The target is a nucleotidyltransferase domain-containing protein from Brevibacillus.

Target sequence: MHRQSIMNRIEQDLLKDSNILSVFYGGSIGNQNTDLHSDIDLRIVVKDEFYEEYLALKKQRAKNWGNVLFYEDDPLANYSVAHFSSFIKVDSFYYRAEDMQPSMVTS

Starting antibody Fv, numbered sequentially along each chain: VH: EVKLEESGGGLVQPGGSMKLSCVASGFTFKDYVMNWVRQSPEKGLEWVAEIYQIGGKIGTHYAESVKGRFTISRDDSKSSVYLQMNNLRPEDTGIYYCTRQEGLLLSYWGQGTLVTVSA VL: DIVLTQSPASLAVSLGQRATISCRASESDDDEEPPPVNWFQQKPGQPPKLLIYSTSVLMSGVPARFSGSGSGTDFSLNIHPMEEDDIAMYFCQQSDIDSYTFGGGTKLEIK

Folding the sequences together gives this model.
């Protein structure tokens, strides 16, 4: 229920953002396997000219999806790890279109 | 610069029809979710309708108070969004704003066009 | 249906003092993640302007004297110190699945 409400909000937020080219789930959700690494493993492909802006605001973006208690902070990483008050963990990975070349897309 | 310019408002009698237009510039229009939001002294701000495209398919949603009477549409070749309003009621009176949505945020607003529904 | 109840409907604050505007959401399902709140400012003759999103995140160019807070069903907008430029209507707003709800508004004036 909490996981699904967060996923619904993620989808409304990201699919209605025109600077985001693609959104998909990785890991257990992508395969409908529950849960070896995170509750939600989110992959976000951003227009090249907006990538640095989106990466700089990766933590703020997660606040659109619910009440974040804390982050596992790495300011140089291309991802954000947000822990919600419901104990759901969301890993968000940010890519440029350039990053999605064939060898990278087949991951 | 993002610009949204509404037009087509005016005075109309109850039961009548009116079509609003919003012309957009300064961005790639086809990529964005667009909304209509109205404002009246009695009801304040009320969201009216949204139109979006996901996977090449047009999607729309309406506030319950206008469902079945109002139709939102878009013409990407003209960078325009429209609101066809039928069977108008006095409570539909207000300023109608066109908005560009970003994710969950209603972040850009036009100046609005006044619709008055009065006998 | 979500209902957002703002209080007070009108507020007068002396220059330099703190203005606090409250927004209460109708209770949501315990099984769902509570949605955040956005805040809009509307000056006379202008459209609403997004001020704060995700409860506490300031839009670019918004002065640091504005702040937002809250969780669950109870949210607030604070302005400290109050300045003449802050005279406006303020609206809270929540986005939910396929809908967008606004509070009734609060008129903020200089005392």
């Amino acid at each position: 229920m909490h996981r699904q409400s967060i996923m619904n909000r993620i989808e409304q937020d990201l699919l209605k953002d025109s600077n985001i080219l693609s959104v998909f789930y990785g890991g257990s959700i992508g395969n409908q396997n529950t849960d070896l690494h995170s509750d939600i493993d989110l992959r976000i492909v951003v227009k090249d000219e907006f990538y640095e802006e989106y990466l700089a605001l990766k933590k703020q973006r997660a606040k659109n999806w619910g009440n974040v208690l804390f982050y596992e902070d790495d300011p140089l990483a291309n991802y954000s790890v947000a822990h919600f008050s419901s104990f759901i963990k969301v890993d968000s990975f940010y890519y440029r279109a350039e990053d999605m070349q064939p060898s990278m897309v087949t991951s | 610069e993002v610009k949204l310019e509404e037009s087509g408002g005016g005075l109309v009698q109850p039961g009548g029809s009116m079509k609003l237009s919003c012309v957009a510039s300064g961005f790639t229009f086809k990529d964005y979710v667009m909304n209509w939001v109205r404002q009246s002294p009695e009801k304040g701000l009320e969201w009216v309708a949204e139109i979006y495209q996901i996977g090449g398919k047009i999607g729309t949603h309406y506030a319950e108070s206008v469902k079945g009477r109002f139709t939102i549409s878009r013409d990407d070749s003209k960078s325009s969004v429209y609101l066809q309003m039928n069977n108008l009621r006095p409570e539909d009176t207000g300023i109608y704003y066109c908005t560009r949505q970003e994710g969950l945020l209603l972040s850009y607003w036009g100046q609005g066009t006044l619709v008055t529904v009065s006998a | 249906d979500i209902v957002l109840t703002q209080s007070p409907a009108s507020l007068a604050v002396s220059l330099g003092q703190r203005a606090t505007i409250s927004c209460r959401a109708s209770e949501s399902d315990d099984d769902e993640e509570p949605p955040p709140v956005n805040w809009f400012q509307q000056k006379p003759g202008q459209p609403p302007k997004l001020l704060i999103y995700s409860t506490s995140v300031l839009m670019s160019g918004v002065p640091a004297r504005f702040s937002g807070s809250g969780s669950g069903t109870d949210f607030s907008l604070n302005i400290h110190p109050m300045e003449e430029d802050d005279i406006a209507m303020y609206f809270c707003q929540q986005s939910d699945i396929d809908s967008y709800t606004f509070g009734g508004g609060t008129k903020l004036e200089i005392k």

Every structure and binding outcome below came from computational prediction, and none was measured.

## Step 1: heavy G56->L

Heavy G56, in CDR-H2, had no lasting contact with the target. When G56->L was introduced, predicted binding weakened, and the starting design remained the parent sequence. The variant could not be placed reliably on the target, so contacts offered no explanation. Glycine may have allowed a loop shape that leucine disfavored.

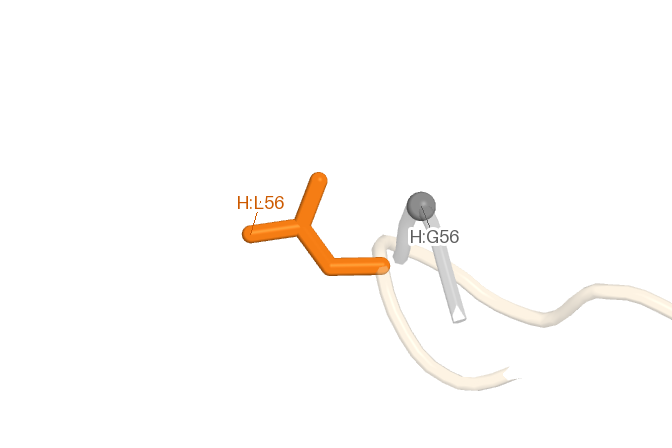
Heavy G56->L is shown with the old side chain in gray and the new in orange; target residues, blue in close-ups, are too distant to appear here. In every panel, a dashed line is a polar contact in that particular model; the text counts only contacts that most of the models share.

## Step 2: heavy D31->N and light S54->T

Heavy D31 in CDR-H1 lay against target S18 and formed a salt bridge with target K47. Light S54 in CDR-L2 rested on target K63 and hydrogen-bonded to the backbone and side chain of target N64. Together, the substitutions reduced predicted affinity and were dropped. No dependable bound structure emerged. The lost charge or crowding by threonine's extra methyl group could have been responsible.

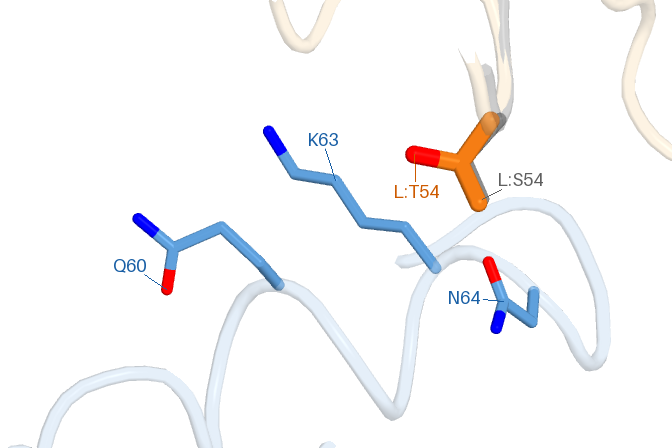
Light S54->T is overlaid on the parent's pose beside target Q60, K63 and N64.

## Step 3: heavy D31->S

Heavy D31 was next changed alone, putting a short, neutral serine at the position facing target S18 and K47. Compared with the parent sequence, the variant was predicted to bind more weakly and was set aside. Its placement was uncertain, but serine cannot form a salt bridge, which may have mattered in this parent.

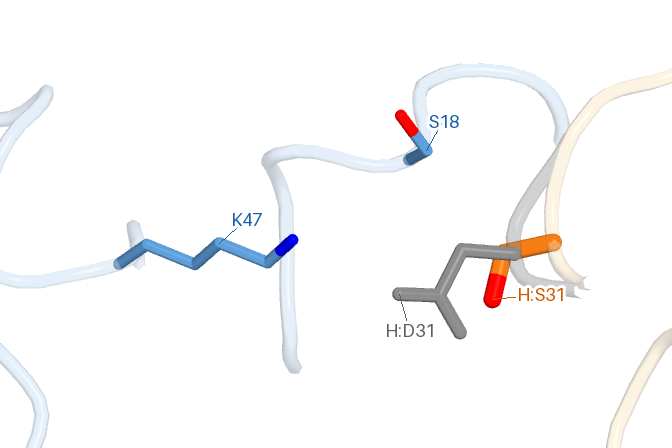
Heavy D31->S is shown with target S18 and K47.

## Step 4: heavy V33->D

Heavy V33 in CDR-H1 sat against target K16. On this prediction, V33->D would make binding weaker, so valine stayed. The model did not settle on a bound arrangement. Although aspartate can pair with lysine, target K16 already had heavy E50 as a partner, and valine probably suited the lysine's hydrocarbon stem better.

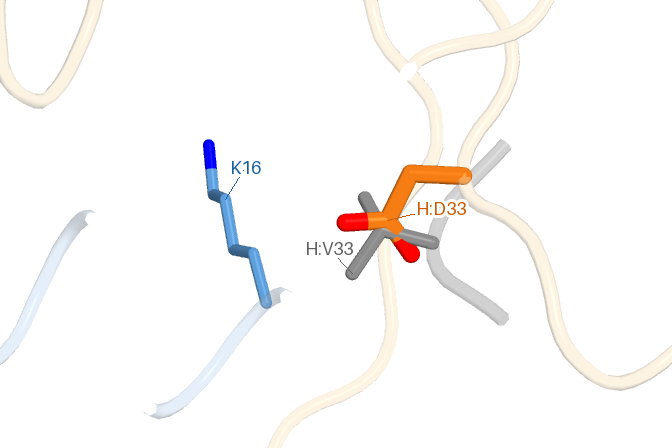
Heavy V33->D is shown with target K16.

## Step 5: light P35->Y and light Y53->F

Light P35 in CDR-L1 grazed target R9, while framework residue light Y53 lightly touched target Q60 and N64. With both edits introduced, modelled binding weakened, and neither was kept. The new contacts could not be established. Losing proline's backbone restraint and losing tyrosine's hydroxyl were both possible causes.

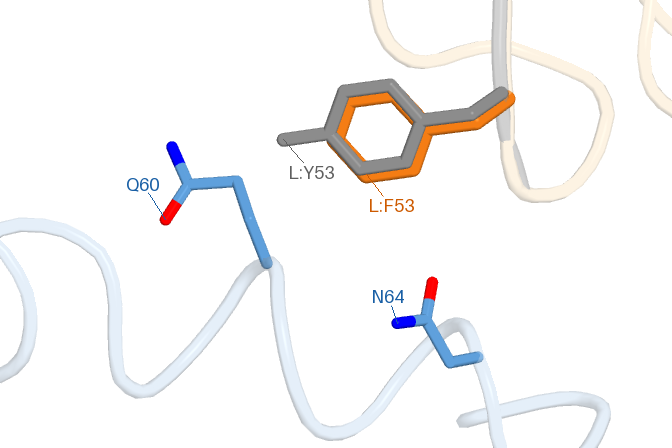
Light Y53->F is overlaid on the parent's pose near target Q60 and N64.

## Step 6: heavy E102->Q and light D96->E

Heavy E102 in CDR-H3 made marginal contact with target K16, as light D96 in CDR-L3 did with target Q12. The paired substitutions enhanced predicted affinity, and both entered the parent sequence. Heavy Q102 still only brushed target K16, and light E96 had no stable contact. Elsewhere, the backbone of light E32 gained a hydrogen bond to target H2. The local contacts did not explain the gain, and neither edit could be credited alone.

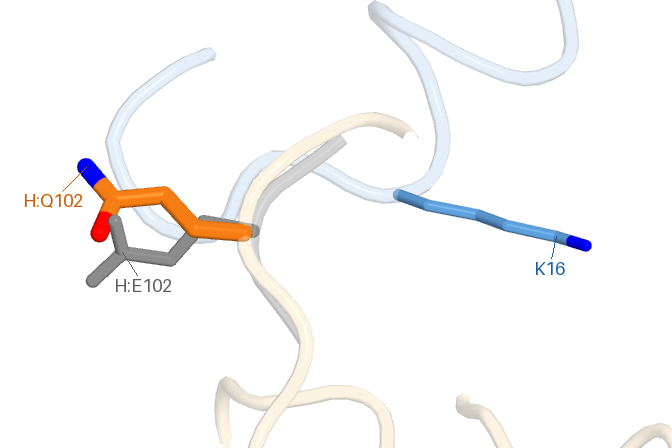
Heavy E102->Q is shown with target K16.

## Step 7: light P36->M

Light P36 in CDR-L1 lay just within reach of target K63 and N64. Relative to the parent sequence, the methionine variant was predicted to bind far more weakly and was discarded. It yielded no trustworthy complex. So large a loss at a lightly engaged position suggested that proline's ring helped shape the loop.

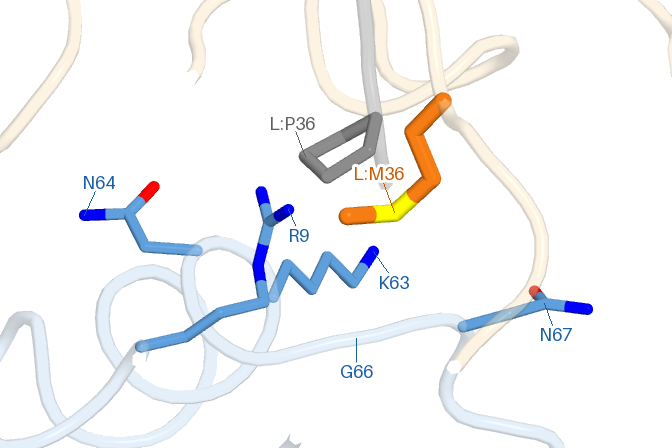
Light P36->M is shown with target R9, K63, N64, G66 and N67.

## Step 8: heavy G55->L and heavy G103->H

Heavy G55 in CDR-H2 had no consistent target contact, whereas heavy G103 in CDR-H3 shared a backbone-to-backbone hydrogen bond with target K16. On this prediction, the edits would make binding much weaker, so both glycines stayed. The bound geometry was unresolved. Histidine may have obstructed the close approach of the backbones, though its effect could not be separated from leucine's.

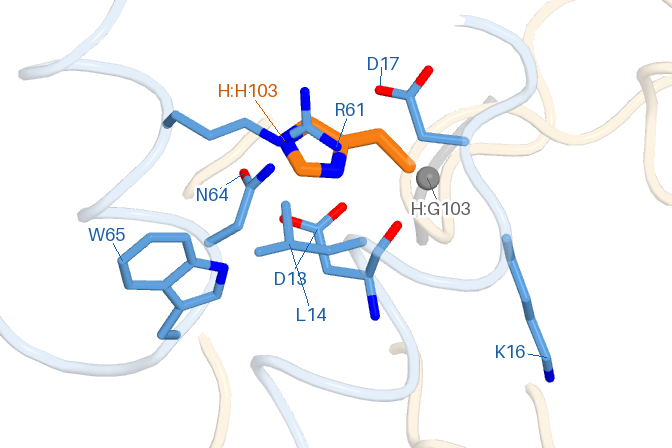
Heavy G103->H is overlaid on the parent's pose among target residues including D13, K16, D17 and R61.

## Step 9: heavy G103->D

Heavy G103, the backbone partner of target K16, was then edited alone. When aspartate was introduced, computed binding weakened sharply, and the edit was rejected. Again the complex could not be modelled with confidence. Target D13 and D17 might have repelled the acid, but the histidine result pointed to a shared cause: little room for a side chain.

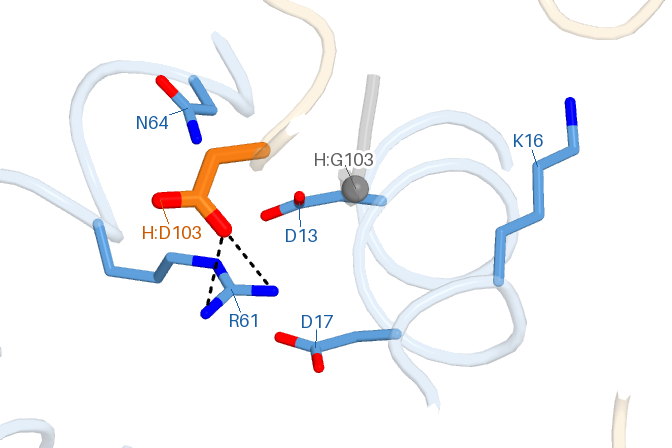
Heavy G103->D is shown with target D13, K16, D17, R61 and N64.

## Step 10: heavy Y32->I and heavy G55->Y

Heavy Y32 in CDR-H1 leaned on target S18 and hydrogen-bonded to it, while heavy G55 remained unengaged. These substitutions enhanced predicted affinity and were carried forward. Heavy Y55 now lay against target L15 and hydrogen-bonded to the backbone of target V23. Heavy I32 touched target S18 without the hydrogen bond, and heavy D31 lost its close contact with that serine and its salt bridge to target K47. That bridge was evidently dispensable here. The new aromatic contact plausibly outweighed the losses, although neither edit was tested alone.

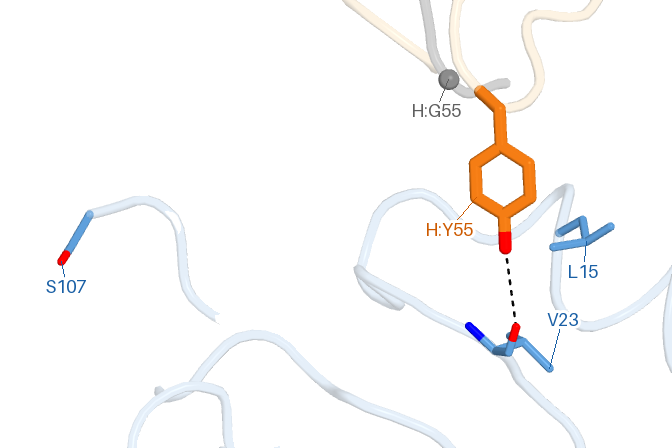
Heavy G55->Y is shown with target L15, V23 and S107.

## Step 11: light E32->V and light I97->N

Light E32 in CDR-L1 rested against target S5, and light I97 in CDR-L3 against target N8 on the same helix. The variant was predicted to bind much more weakly than the parent sequence, which was retained. No reliable binding mode was found. Branched valine may have distorted the acidic loop, or asparagine may have sacrificed useful nonpolar contact.

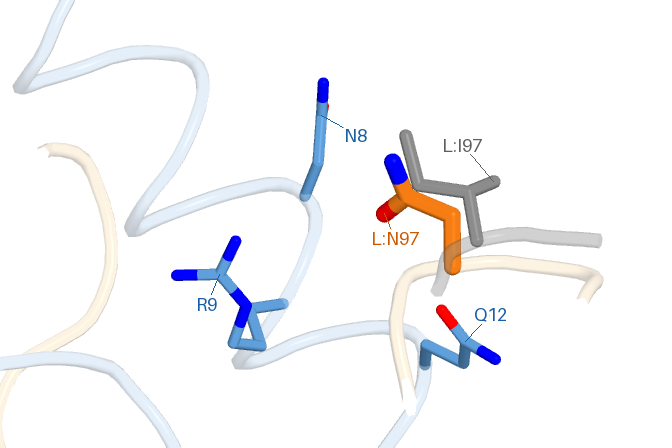
Light I97->N is overlaid on the parent's pose beside target N8, R9 and Q12.

## Step 12: heavy Y55->R and light D98->N

Heavy Y55 contacted target L15 and the backbone of target V23, while light D98 in CDR-L3 had no regular target partner. On this prediction, the pair of edits would make binding far weaker, and both were dropped. The variant's orientation was uncertain. Charged, flexible arginine was plausibly a poor substitute for an aromatic ring beside leucine, but the light-chain edit could also have contributed.

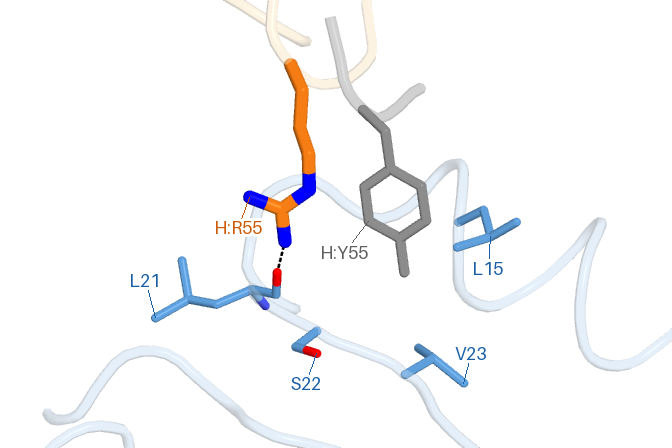
Heavy Y55->R is shown with target L15, L21, S22 and V23.

## Step 13: heavy Y52->N

Heavy Y52 in CDR-H2 lay against target K16. When Y52->N was introduced, predicted binding improved, and the variant became the parent sequence. The smaller asparagine only skimmed target K16, but light D98 gained a salt bridge to that lysine. Removing the ring probably made room for the charges to meet, so an edit in one chain may have improved a contact made by the other.

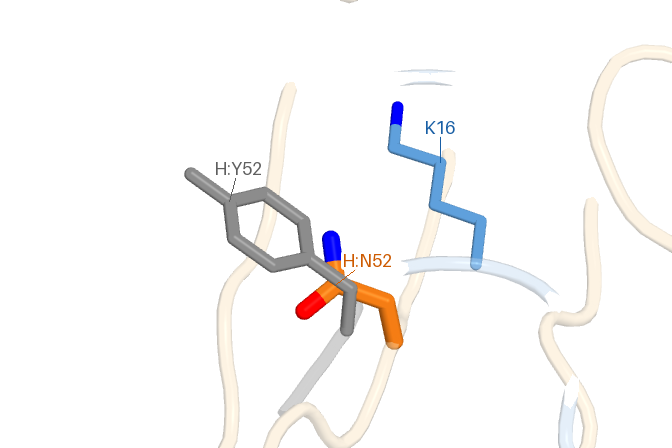
Heavy Y52->N is shown with target K16.

## Step 14: heavy D31->E and light E32->V

Heavy D31 now only grazed target S18, while light E32 still sat against target S5. The substitutions greatly reduced predicted affinity and were not kept. No new contacts could be assigned with confidence. Light E32->V had also featured in the large loss at step 11, making it the likelier cause.

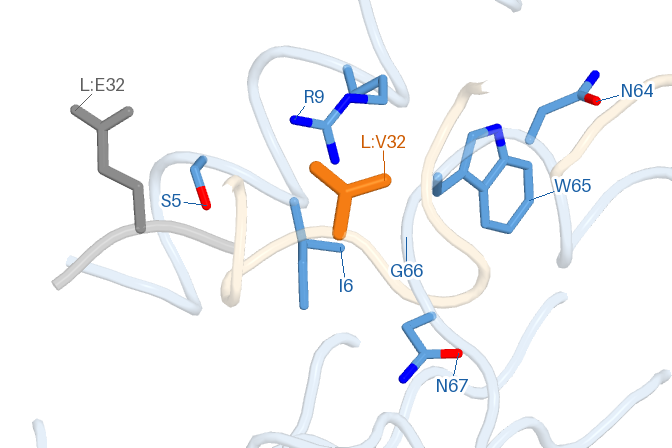
Light E32->V is overlaid on the parent's pose near target residues including S5, I6 and R9.

## Step 15: light S56->D

Light S56 in CDR-L2 made only glancing contact with target K63. The aspartate variant was predicted to bind more tightly than the parent sequence and replaced it. Light D56 formed a salt bridge with target K63. The likely reason for the gain was that a modest increase in size put a complementary charge beside a lysine already within reach.

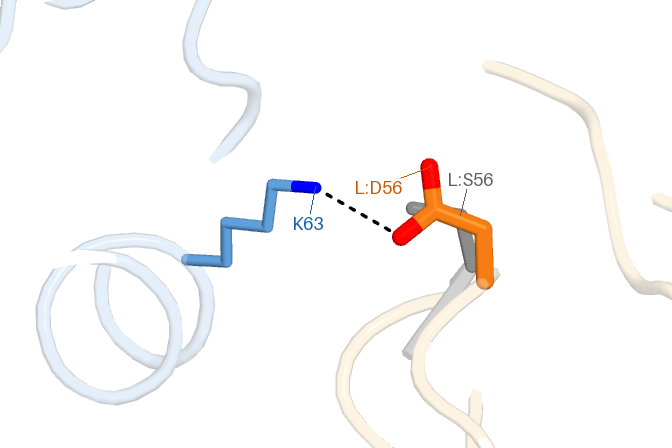
Light S56->D is shown with target K63.

## Step 16: heavy Y55->S and light P34->H

Heavy Y55 rested on target L15, and light P34 in CDR-L1 brushed target G66, N67 and S85. On this prediction, the edits would make binding weaker, so the parent sequence stood. Heavy S55 held no persistent contact, and light H34 only grazed target G66. Light E33 gained a hydrogen bond to target H2 but no longer lay against target F84, and light E32 lost its close contact with target S5. Either the missing aromatic ring or a shifted CDR-L1 could have explained the decline.

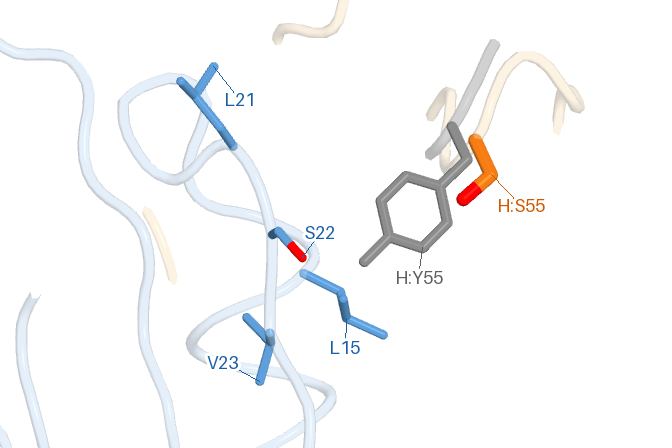
Heavy Y55->S is shown with target L15, L21, S22 and V23.

## Step 17: heavy D31->E and light D98->N

Heavy D31 lightly touched target S18, and light D98 formed its salt bridge with target K16. With both edits introduced, predicted binding stayed about the same, and the parent sequence was left unchanged. Heavy E31 had no sustained contact. Light N98 hydrogen-bonded to target K16 and, through its backbone, to target Q12, while the light E33 backbone gained a hydrogen bond to target H2. These bonds may have offset the lost salt bridge. The result also cast more suspicion on heavy Y55->R in step 12 and light E32->V in step 14, although the parents differed.

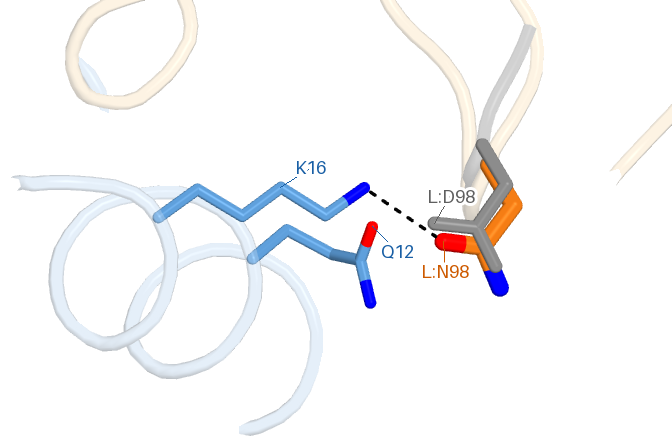
Light D98->N is shown with target Q12 and K16.

## Step 18: light E33->T

Light E33 in CDR-L1 nestled against target I6, G66 and F84. It hydrogen-bonded to target S85, S86 and the N67 backbone, and through its own backbone to target S5. The E33->T substitution reduced predicted affinity and was rejected. Light T33 hydrogen-bonded to target R9 instead. Light E32 gained contact with target H2, but light D30 and D31 lost their backbone hydrogen bonds to that histidine, and light D31 no longer rested on target M1. Threonine was probably too short to reach the site that anchored the loop.

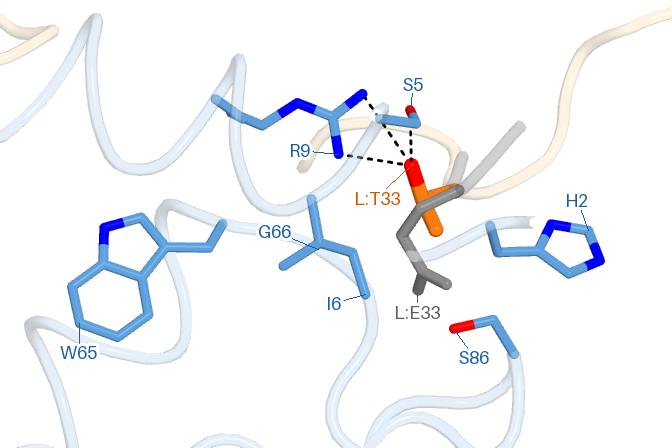
Light E33->T is shown with target H2, S5, I6, R9, W65, G66 and S86.

## The resulting design

The best design was the parent sequence established at step 15. It carried heavy Y32->I, Y52->N, G55->Y and E102->Q, with light S56->D and D96->E. It was predicted to bind far better than the starting design, and its interface was modelled with confidence.

Final sequence: VH: EVKLEESGGGLVQPGGSMKLSCVASGFTFKDIVMNWVRQSPEKGLEWVAEINQIYGKIGTHYAESVKGRFTISRDDSKSSVYLQMNNLRPEDTGIYYCTRQQGLLLSYWGQGTLVTVSA VL: DIVLTQSPASLAVSLGQRATISCRASESDDDEEPPPVNWFQQKPGQPPKLLIYSTDVLMSGVPARFSGSGSGTDFSLNIHPMEEDDIAMYFCQQSEIDSYTFGGGTKLEIK

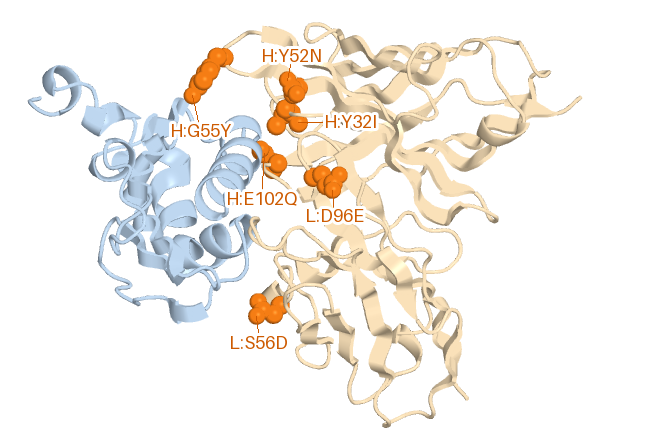
The final complex is shown with the target in pale blue, the binder in pale orange and the side chains that differ from the start as orange spheres.

The predictions favored a binder that surrounded target K16. Heavy V33 supplied nonpolar contact, heavy E50 and light D98 supplied negative charges, and light Y100 and the heavy G103 backbone supplied hydrogen bonds. Asparagine was preferred to bulky tyrosine at heavy 52, and a neutral hydrogen-bonding side chain appeared acceptable at light 98. Along the same target helix, hydrophobic heavy I54 and aromatic heavy Y55 covered target L15, heavy L104 lay across target R9, Q12 and D13, and light I97 met target N8. Polar heavy Q102 engaged target D17 and S18 in the final model.

Elsewhere, the predictions favored a long, acidic glutamate at light 33 reaching toward target S85 and S86, an aspartate at light 56 opposite target K63, and probably a small serine at light 54 bonding to target N64.

They disfavored replacing heavy G103, heavy G56 or light P36, putting an acid at heavy 33, and shortening light E33 to threonine. Less directly, because the evidence came from paired edits, they also argued against valine at light 32 and against exchanging the tyrosine at heavy 55 for a small or positively charged side chain.